Q: How does a minibinder cover a helical surface where leucines, methionines and phenylalanines lie beside charged glutamates? That is the problem at this site on NolR, a nodulation-like protein from Rhizobium.

The target is: MNNQSSAAPSPETNAFDNEANFLSAMGNAKRLHILHLLAEGEMSVSVLADEVGLSQSSTSQHLAILREQELVQTRRAAQTIYYSLQSAAATAMLDTLAEIFGWHPRSPVERVRAVGA

The starting binder is: SSEENFKIGAAHIPLGLQIIAKRLAAAGGKSAEYAKELTEIRSKIVSAIRAGKSEDEIRSLIDEAREVVAKSSPEAMKFFKKVKEIFEDVANQ

In silico complex, binder last:
Amino acid sequence: MNNQSSAAPSPETNAFDNEANFLSAMGNAKRLHILHLLAEGEMSVSVLADEVGLSQSSTSQHLAILREQELVQTRRAAQTIYYSLQSAAATAMLDTLAEIFGWHPRSPVERVRAVGA
Amino acid sequence: SSEENFKIGAAHIPLGLQIIAKRLAAAGGKSAEYAKELTEIRSKIVSAIRAGKSEDEIRSLIDEAREVVAKSSPEAMKFFKKVKEIFEDVANQ
Repeated sequence: MNNQSSAAPSPETNAFDNEANFLSAMGNAKRLHILHLLAEGEMSVSVLADEVGLSQSSTSQHLAILREQELVQTRRAAQTIYYSLQSAAATAMLDTLAEIFGWHPRSPVERVRAVGA
Repeated sequence: SSEENFKIGAAHIPLGLQIIAKRLAAAGGKSAEYAKELTEIRSKIVSAIRAGKSEDEIRSLIDEAREVVAKSSPEAMKFFKKVKEIFEDVANQ
């Protein structure tokens, strides 16, 4: 249970609402690919877009979804915005994927195919 | 490939079960017994996906997990239904 979520007074806030929200944000193959890339370090929108094979506009829309659920965070350096992983939920998903594909974040054996890394 | 999409989508199931089991274990009592059952089924699902078992075999294990979740709490069951929806959406991309 996270005290930060308890600030919402609504009866709709129940035992699994926060988890349903972040799982929904991770319910897309391109967003999971983005998270996998960010496990290696922070990246700009343009680098992420190139790596996942999307336009910068589409990539920004995916990043907004991840940021809304606090799965990623931003750092500004001059006119460039860098994204990085922020959340134990993102790490837990990446660990589960690694467990299934038999892969470690730095292992080349499964990375090329499993999450597009 | 559709096999990769299935595996990527299916990964939501073990993560969802881990979340449920953690909450049930913390609640103690009968809930902790369900948490133990779900943890065992989670391990079977991970192993089946990793071993390349058929989609039917994996879905049968997911149904086994669903039956335990349904006994554990209505809120866990509601969440598990959402997890299954996410799995299906990703698997069909």

A: Burying nonpolar surface is generally favorable, but polar groups taken out of water need partners. All structures and outcomes here are computed, with none measured experimentally. Each design is built on, and compared with, the best so far: the incumbent.

Q: What does Val46→Ile + Gln93→Leu do?

A: It ranks far lower. In the binder's second helix, position 46 trades target Glu99 for Ile100. At the binder's tail, Gln93 hydrogen-bonds to the backbone of target Ala29, which leucine only grazes. Losing that bond may contribute.

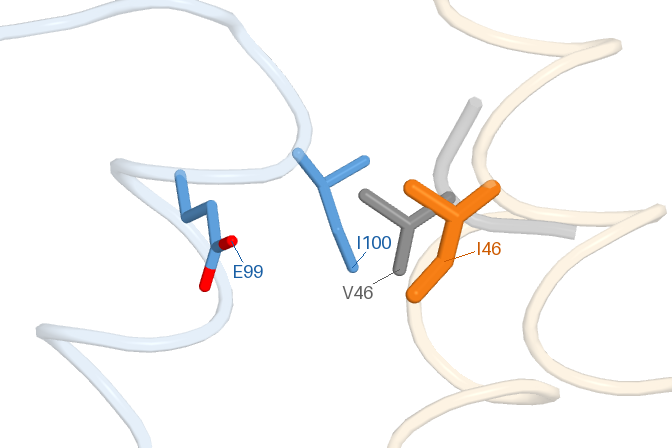
Val46→Ile is shown by target Glu99 and Ile100, with the old side chain gray, the new orange and target residues blue. Only one of the repeated predictions is pictured each time, with dashes for its possible hydrogen bonds; a bond that most other predictions lack is treated as absent in the text.

Q: And Val46→Ser + Ile86→Phe?

A: Predicted binding is greatly reduced. Serine gives up target Glu99 and hardly reaches Ile100. In the fourth helix, phenylalanine adds target Ala20 to Leu23 and Ser24, but the binder shifts, perhaps to accommodate the ring.

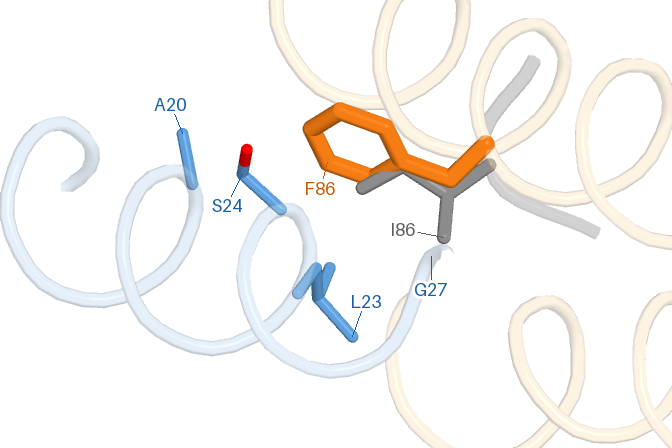
Ile86→Phe is shown with target Ala20, Leu23, Ser24 and Gly27.

Q: How about Glu75→Asn + Val90→Glu?

A: This is expected to hurt badly. In the incumbent, these fourth-helix residues meet target loops, Glu75 at Asn14 and Phe16, Val90 at Gly27. The variant cannot be placed reliably, so a penalty for burying the new glutamate is only a guess.

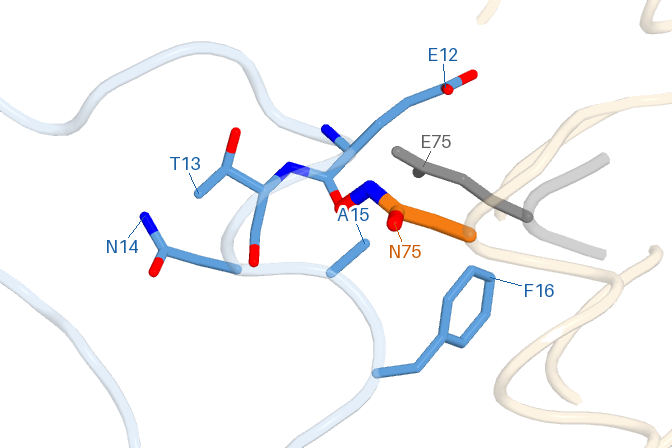
Glu75→Asn is shown near target Asn14, Ala15 and Phe16.

Q: What comes of Glu4→Gln + Val46→Tyr?

A: A much weaker binder is expected. Position 4, in the first helix, loses a faint touch on target Phe101. Tyrosine reaches both Glu99 and Ile100 of the target, yet first-helix contacts with target Leu97, Ala92 and Phe22 disappear. Its bulk may unsettle the fit.

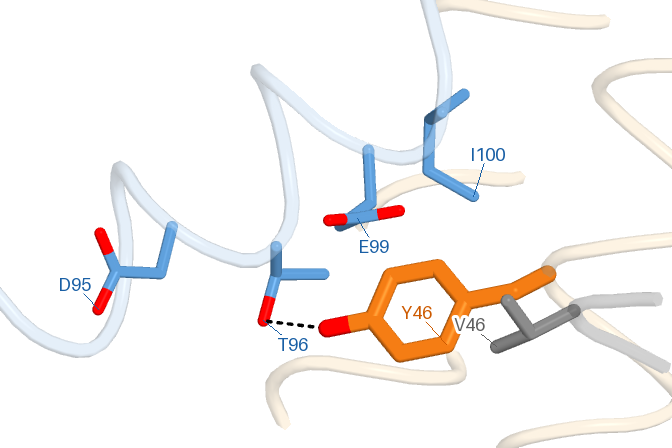
Val46→Tyr is shown with target Thr96, Glu99 and Ile100.

Q: And Ala11→Leu + Ile19→Leu, both in the first helix?

A: The design ranks far lower. Leu11 keeps target Leu97 and adds Phe101 and Trp103, but binder Lys7 and Ile8 lose that same Phe101. Leu19 retains target Glu19 while dropping Phe16 and Phe22, suggesting that branching matters even at equal size.

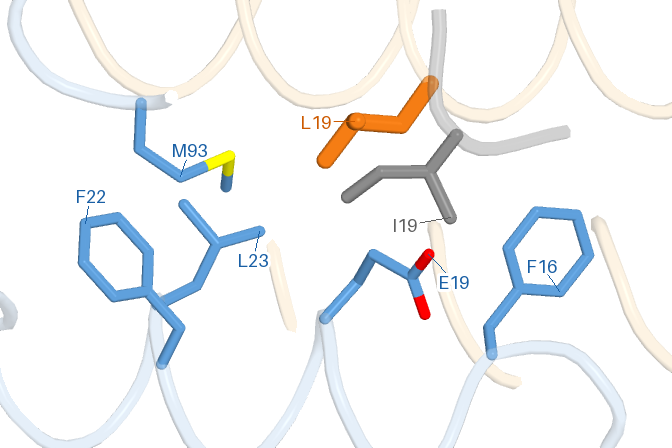
Ile19→Leu is shown among target Phe16, Glu19 and Phe22.

Q: What about Glu4→Gln + Arg42→Lys?

A: Predicted binding is reduced. Gln4 again has no lasting contact. Arg42, in the second helix, forms a salt bridge with target Glu99, whereas lysine merely brushes target Thr96. Positive charge may be insufficient without arginine's reach.

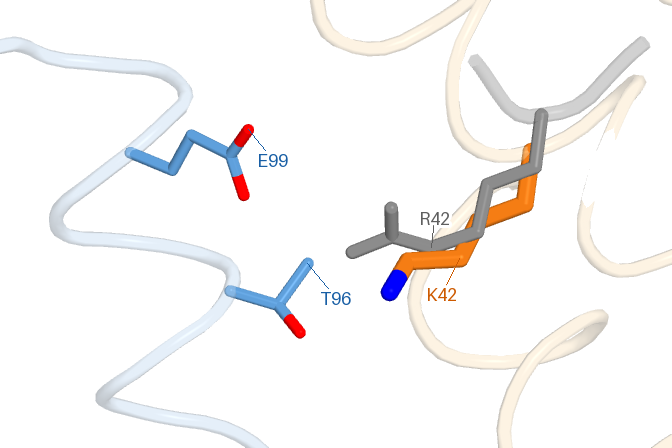
Arg42→Lys is shown with target Thr96 and Glu99.

Q: How does Ile19→Pro + Arg23→Pro fare?

A: It ranks lower. Binder Arg23 bonds to the backbone of target Ala15, rests on Phe16 and pairs with Glu19, and proline does none of this. Position 19 loses target Phe22. Lacking a backbone amide hydrogen, the prolines may also disturb the first helix.

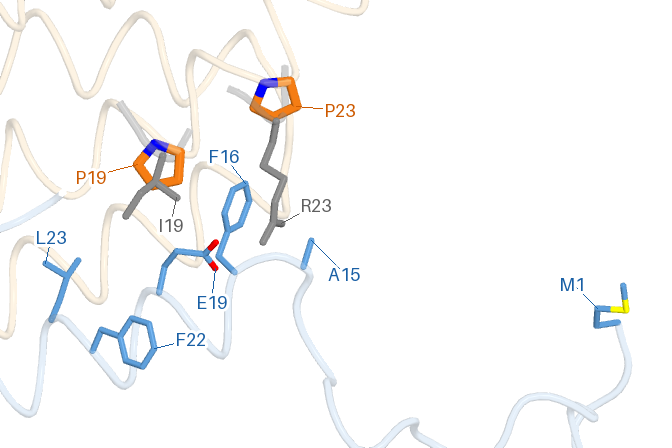
Ile19→Pro + Arg23→Pro is shown with target Ala15, Phe16, Glu19 and Phe22.

Q: And Ala11→Gly + Phe79→Val?

A: Predicted binding is sharply reduced, with no dependable binding geometry. In the incumbent, Ala11 meets target Leu97, and Phe79 in the fourth helix spans target Phe16, Glu19, Ala20 and Leu23. Valine probably cannot cover that patch, and glycine may loosen its helix.

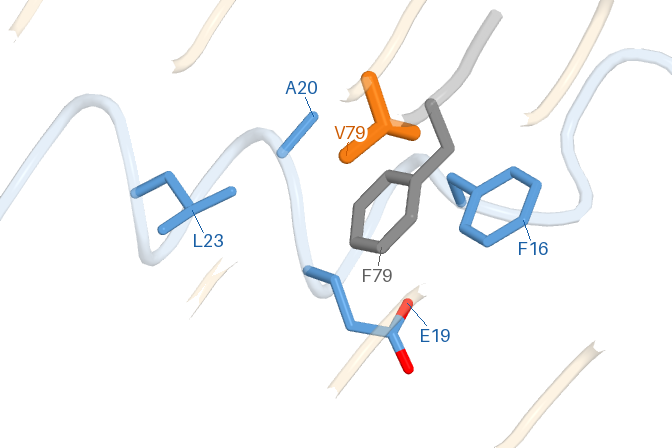
Phe79→Val is shown with target Phe16, Glu19, Ala20 and Leu23.

Q: What happens with Glu4→Gln + Ala11→Lys?

A: It ranks far lower, and its placement is uncertain. Binder Glu4 only skims target Phe101, so the likelier cause is a long, charged side chain where alanine sits against nonpolar target Leu97.

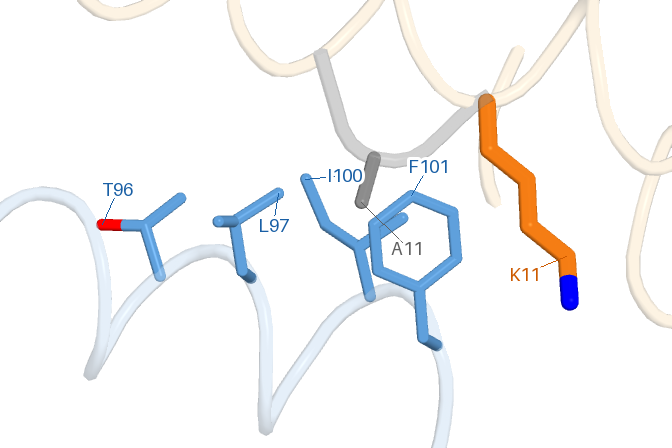
Ala11→Lys is shown with target Leu97, Ile100 and Phe101.

Q: And Val46→Arg + Ile86→Thr?

A: The pair is expected to hurt greatly. Arg46 gains a salt bridge to target Glu99, but binder Arg42 loses its own. Threonine, smaller and more polar, scarcely reaches target Leu23 and Ser24, which isoleucine covers. Packing seems to be lost with no net gain in charge pairing.

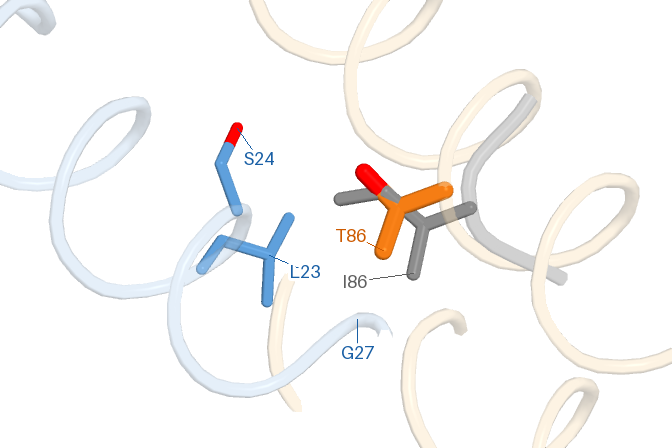
Ile86→Thr is shown with target Leu23, Ser24 and Gly27.

Q: How about Lys22→Glu + Lys82→Ile?

A: Predicted binding is improved, and this design becomes the incumbent. In the fourth helix, Lys82 only grazes target Ala20 and Ser24, while isoleucine settles onto Ala20, plausibly extending the nonpolar interface. Binder position 22, in the first helix, has no lasting target contact either way, though it could contribute indirectly. Both replacements carry forward.

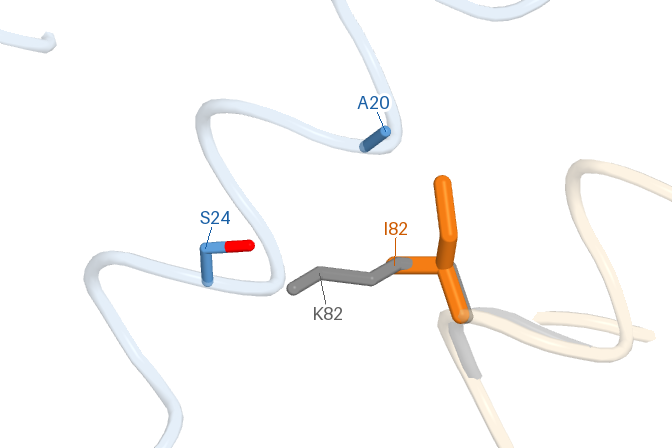
Lys82→Ile is shown with target Ala20 and Ser24.

Q: What does Ala11→Trp + His12→Tyr do?

A: It ranks far lower than the new incumbent and yields no trustworthy complex. Binder His12 normally bonds to the backbone of target Met26 and lies against Met93. Tyrosine may miss that bond, and tryptophan may crowd target Leu97.

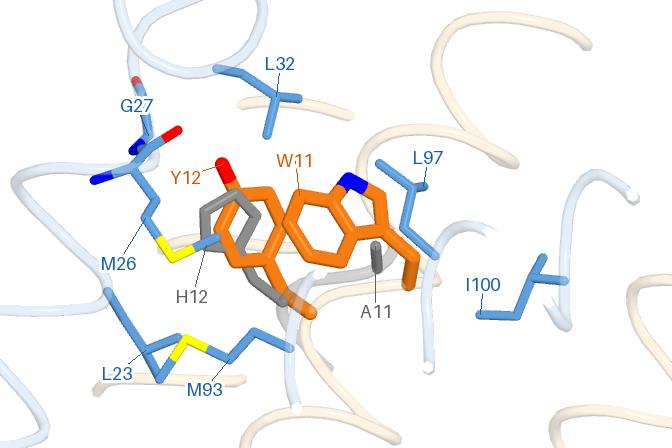
Ala11→Trp + His12→Tyr is shown with target Met26, Met93 and Leu97.

Q: And Leu15→Pro + Ala76→Val?

A: This is expected to be a much weaker binder, with its position unresolved. In the incumbent, Leu15 nestles against target Leu23, Ala92 and Met93, and Ala76 against target Phe16. Proline could strip away packing and bend the first helix, while valine could crowd the fourth.

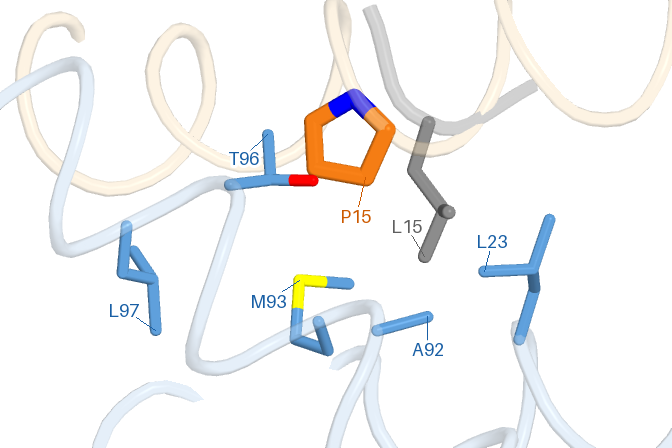
Leu15→Pro is laid onto the earlier design's pose, near target Leu23, Ala92 and Met93.

Q: What about Ala11→Trp + Arg50→His?

A: Predicted binding is greatly reduced, and no convincing arrangement emerges. The incumbent's Arg50, in the second helix, bonds to the backbone of target Glu99 and leans on Ile100. Histidine may be too short for this, although tryptophan beside target Leu97 could itself explain the result.

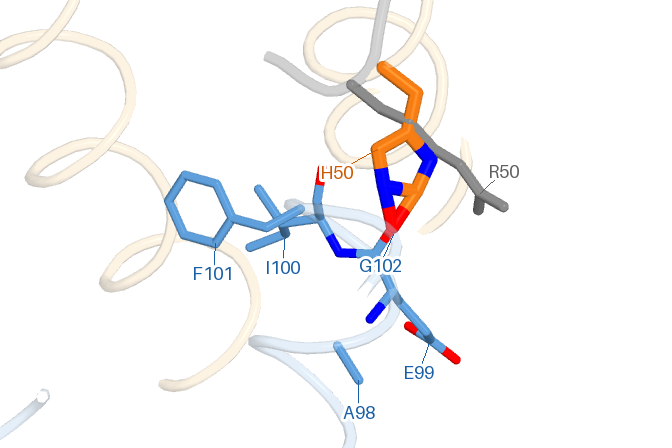
Arg50→His is shown with target Glu99, Ile100 and Phe101.

Q: How does Ala11→Tyr + Glu75→Tyr fare?

A: It ranks far lower, again without a reliable placement. The original residues touch target Leu97 and Phe16, respectively. A ring at binder position 11 may not fit, but the two tyrosines' effects cannot be separated.

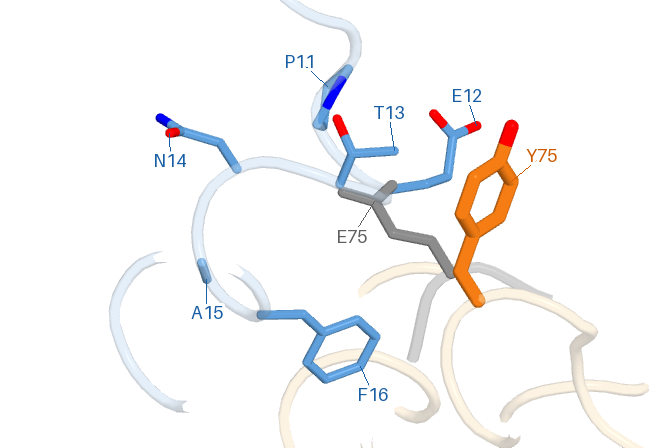
Glu75→Tyr is shown near target Asn14, Ala15 and Phe16.

Q: And Ala11→Ser + Ile82→Leu?

A: These are expected to hurt considerably. Leu82 keeps target Ala20, but Ser11 only brushes target Leu97 and Ile100. Binder Pro14 and Leu15 also lose target Thr96 and Ala92, respectively. A hydroxyl may suit this nonpolar spot less well than alanine's methyl.

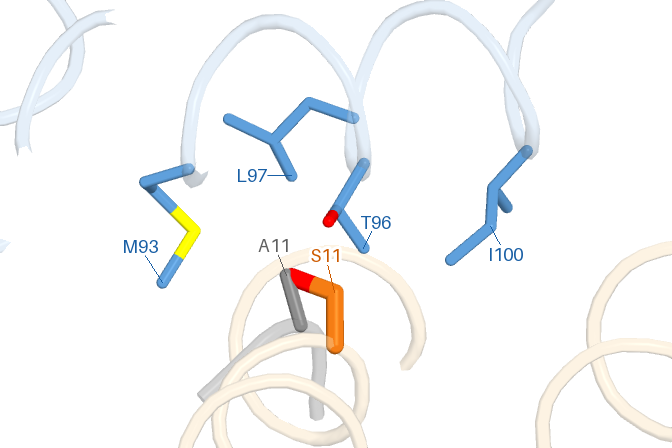
Ala11→Ser is shown with target Met93, Thr96, Leu97 and Ile100.

Q: What happens with Ile13→Pro + Pro14→Leu?

A: It ranks higher and becomes the incumbent. The first helix's proline effectively moves back to position 13, which has no lasting target contact before or after. Leu14 keeps target Thr96 and adds Ile100. The added nonpolar packing may help, as may a change in helix shape.

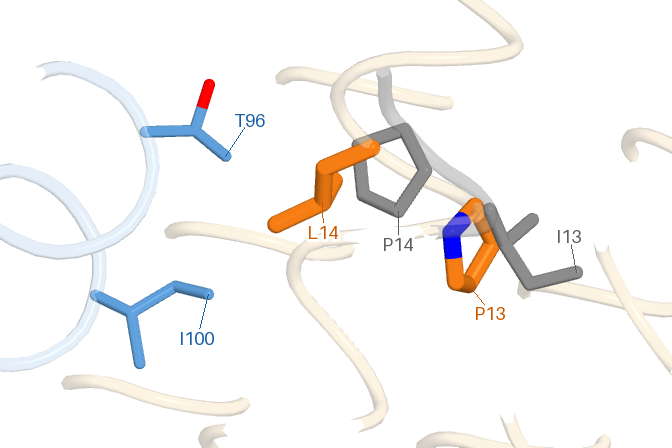
Ile13→Pro + Pro14→Leu is shown with target Thr96 and Ile100.

Q: Which design is best overall?

A: The one carrying Ile13→Pro + Pro14→Leu + Lys22→Glu + Lys82→Ile. It ranks far higher than the start, and its interface is predicted with confidence.

Its sequence is: SSEENFKIGAAHPLLGLQIIAERLAAAGGKSAEYAKELTEIRSKIVSAIRAGKSEDEIRSLIDEAREVVAKSSPEAMKFFKIVKEIFEDVANQ

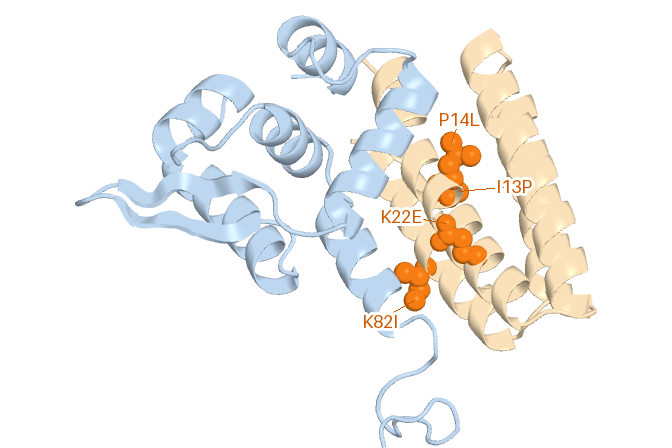
The whole final complex is shown with the target pale blue, the binder pale orange and side chains that differ from the start as orange spheres.

Q: What does this target want from a binder?

A: The predictions favor a closely fitted nonpolar face. On the binder's first helix, Ala11 meets target Leu97, Leu15 meets target Leu23 and Met93, and Ile19 meets target Phe16 and Phe22. On the fourth, aromatic Phe79 and branched Ile86 cover target Leu23. The higher-ranking designs extend this face with Leu14 against target Ile100 and Ile82 against target Ala20.

They also retain polar partners: binder Arg23 and Arg42 for target Glu19 and Glu99, and binder His12 and Gln93 for target backbone.

Replacements always come in pairs here, so individual preferences are inferences. Still, every design changing binder Ala11 or Val46 ranks far lower. The predictions favor keeping both, and avoiding smaller side chains at binder positions 79 and 86, lysine at 42, and proline at 15, 19 or 23.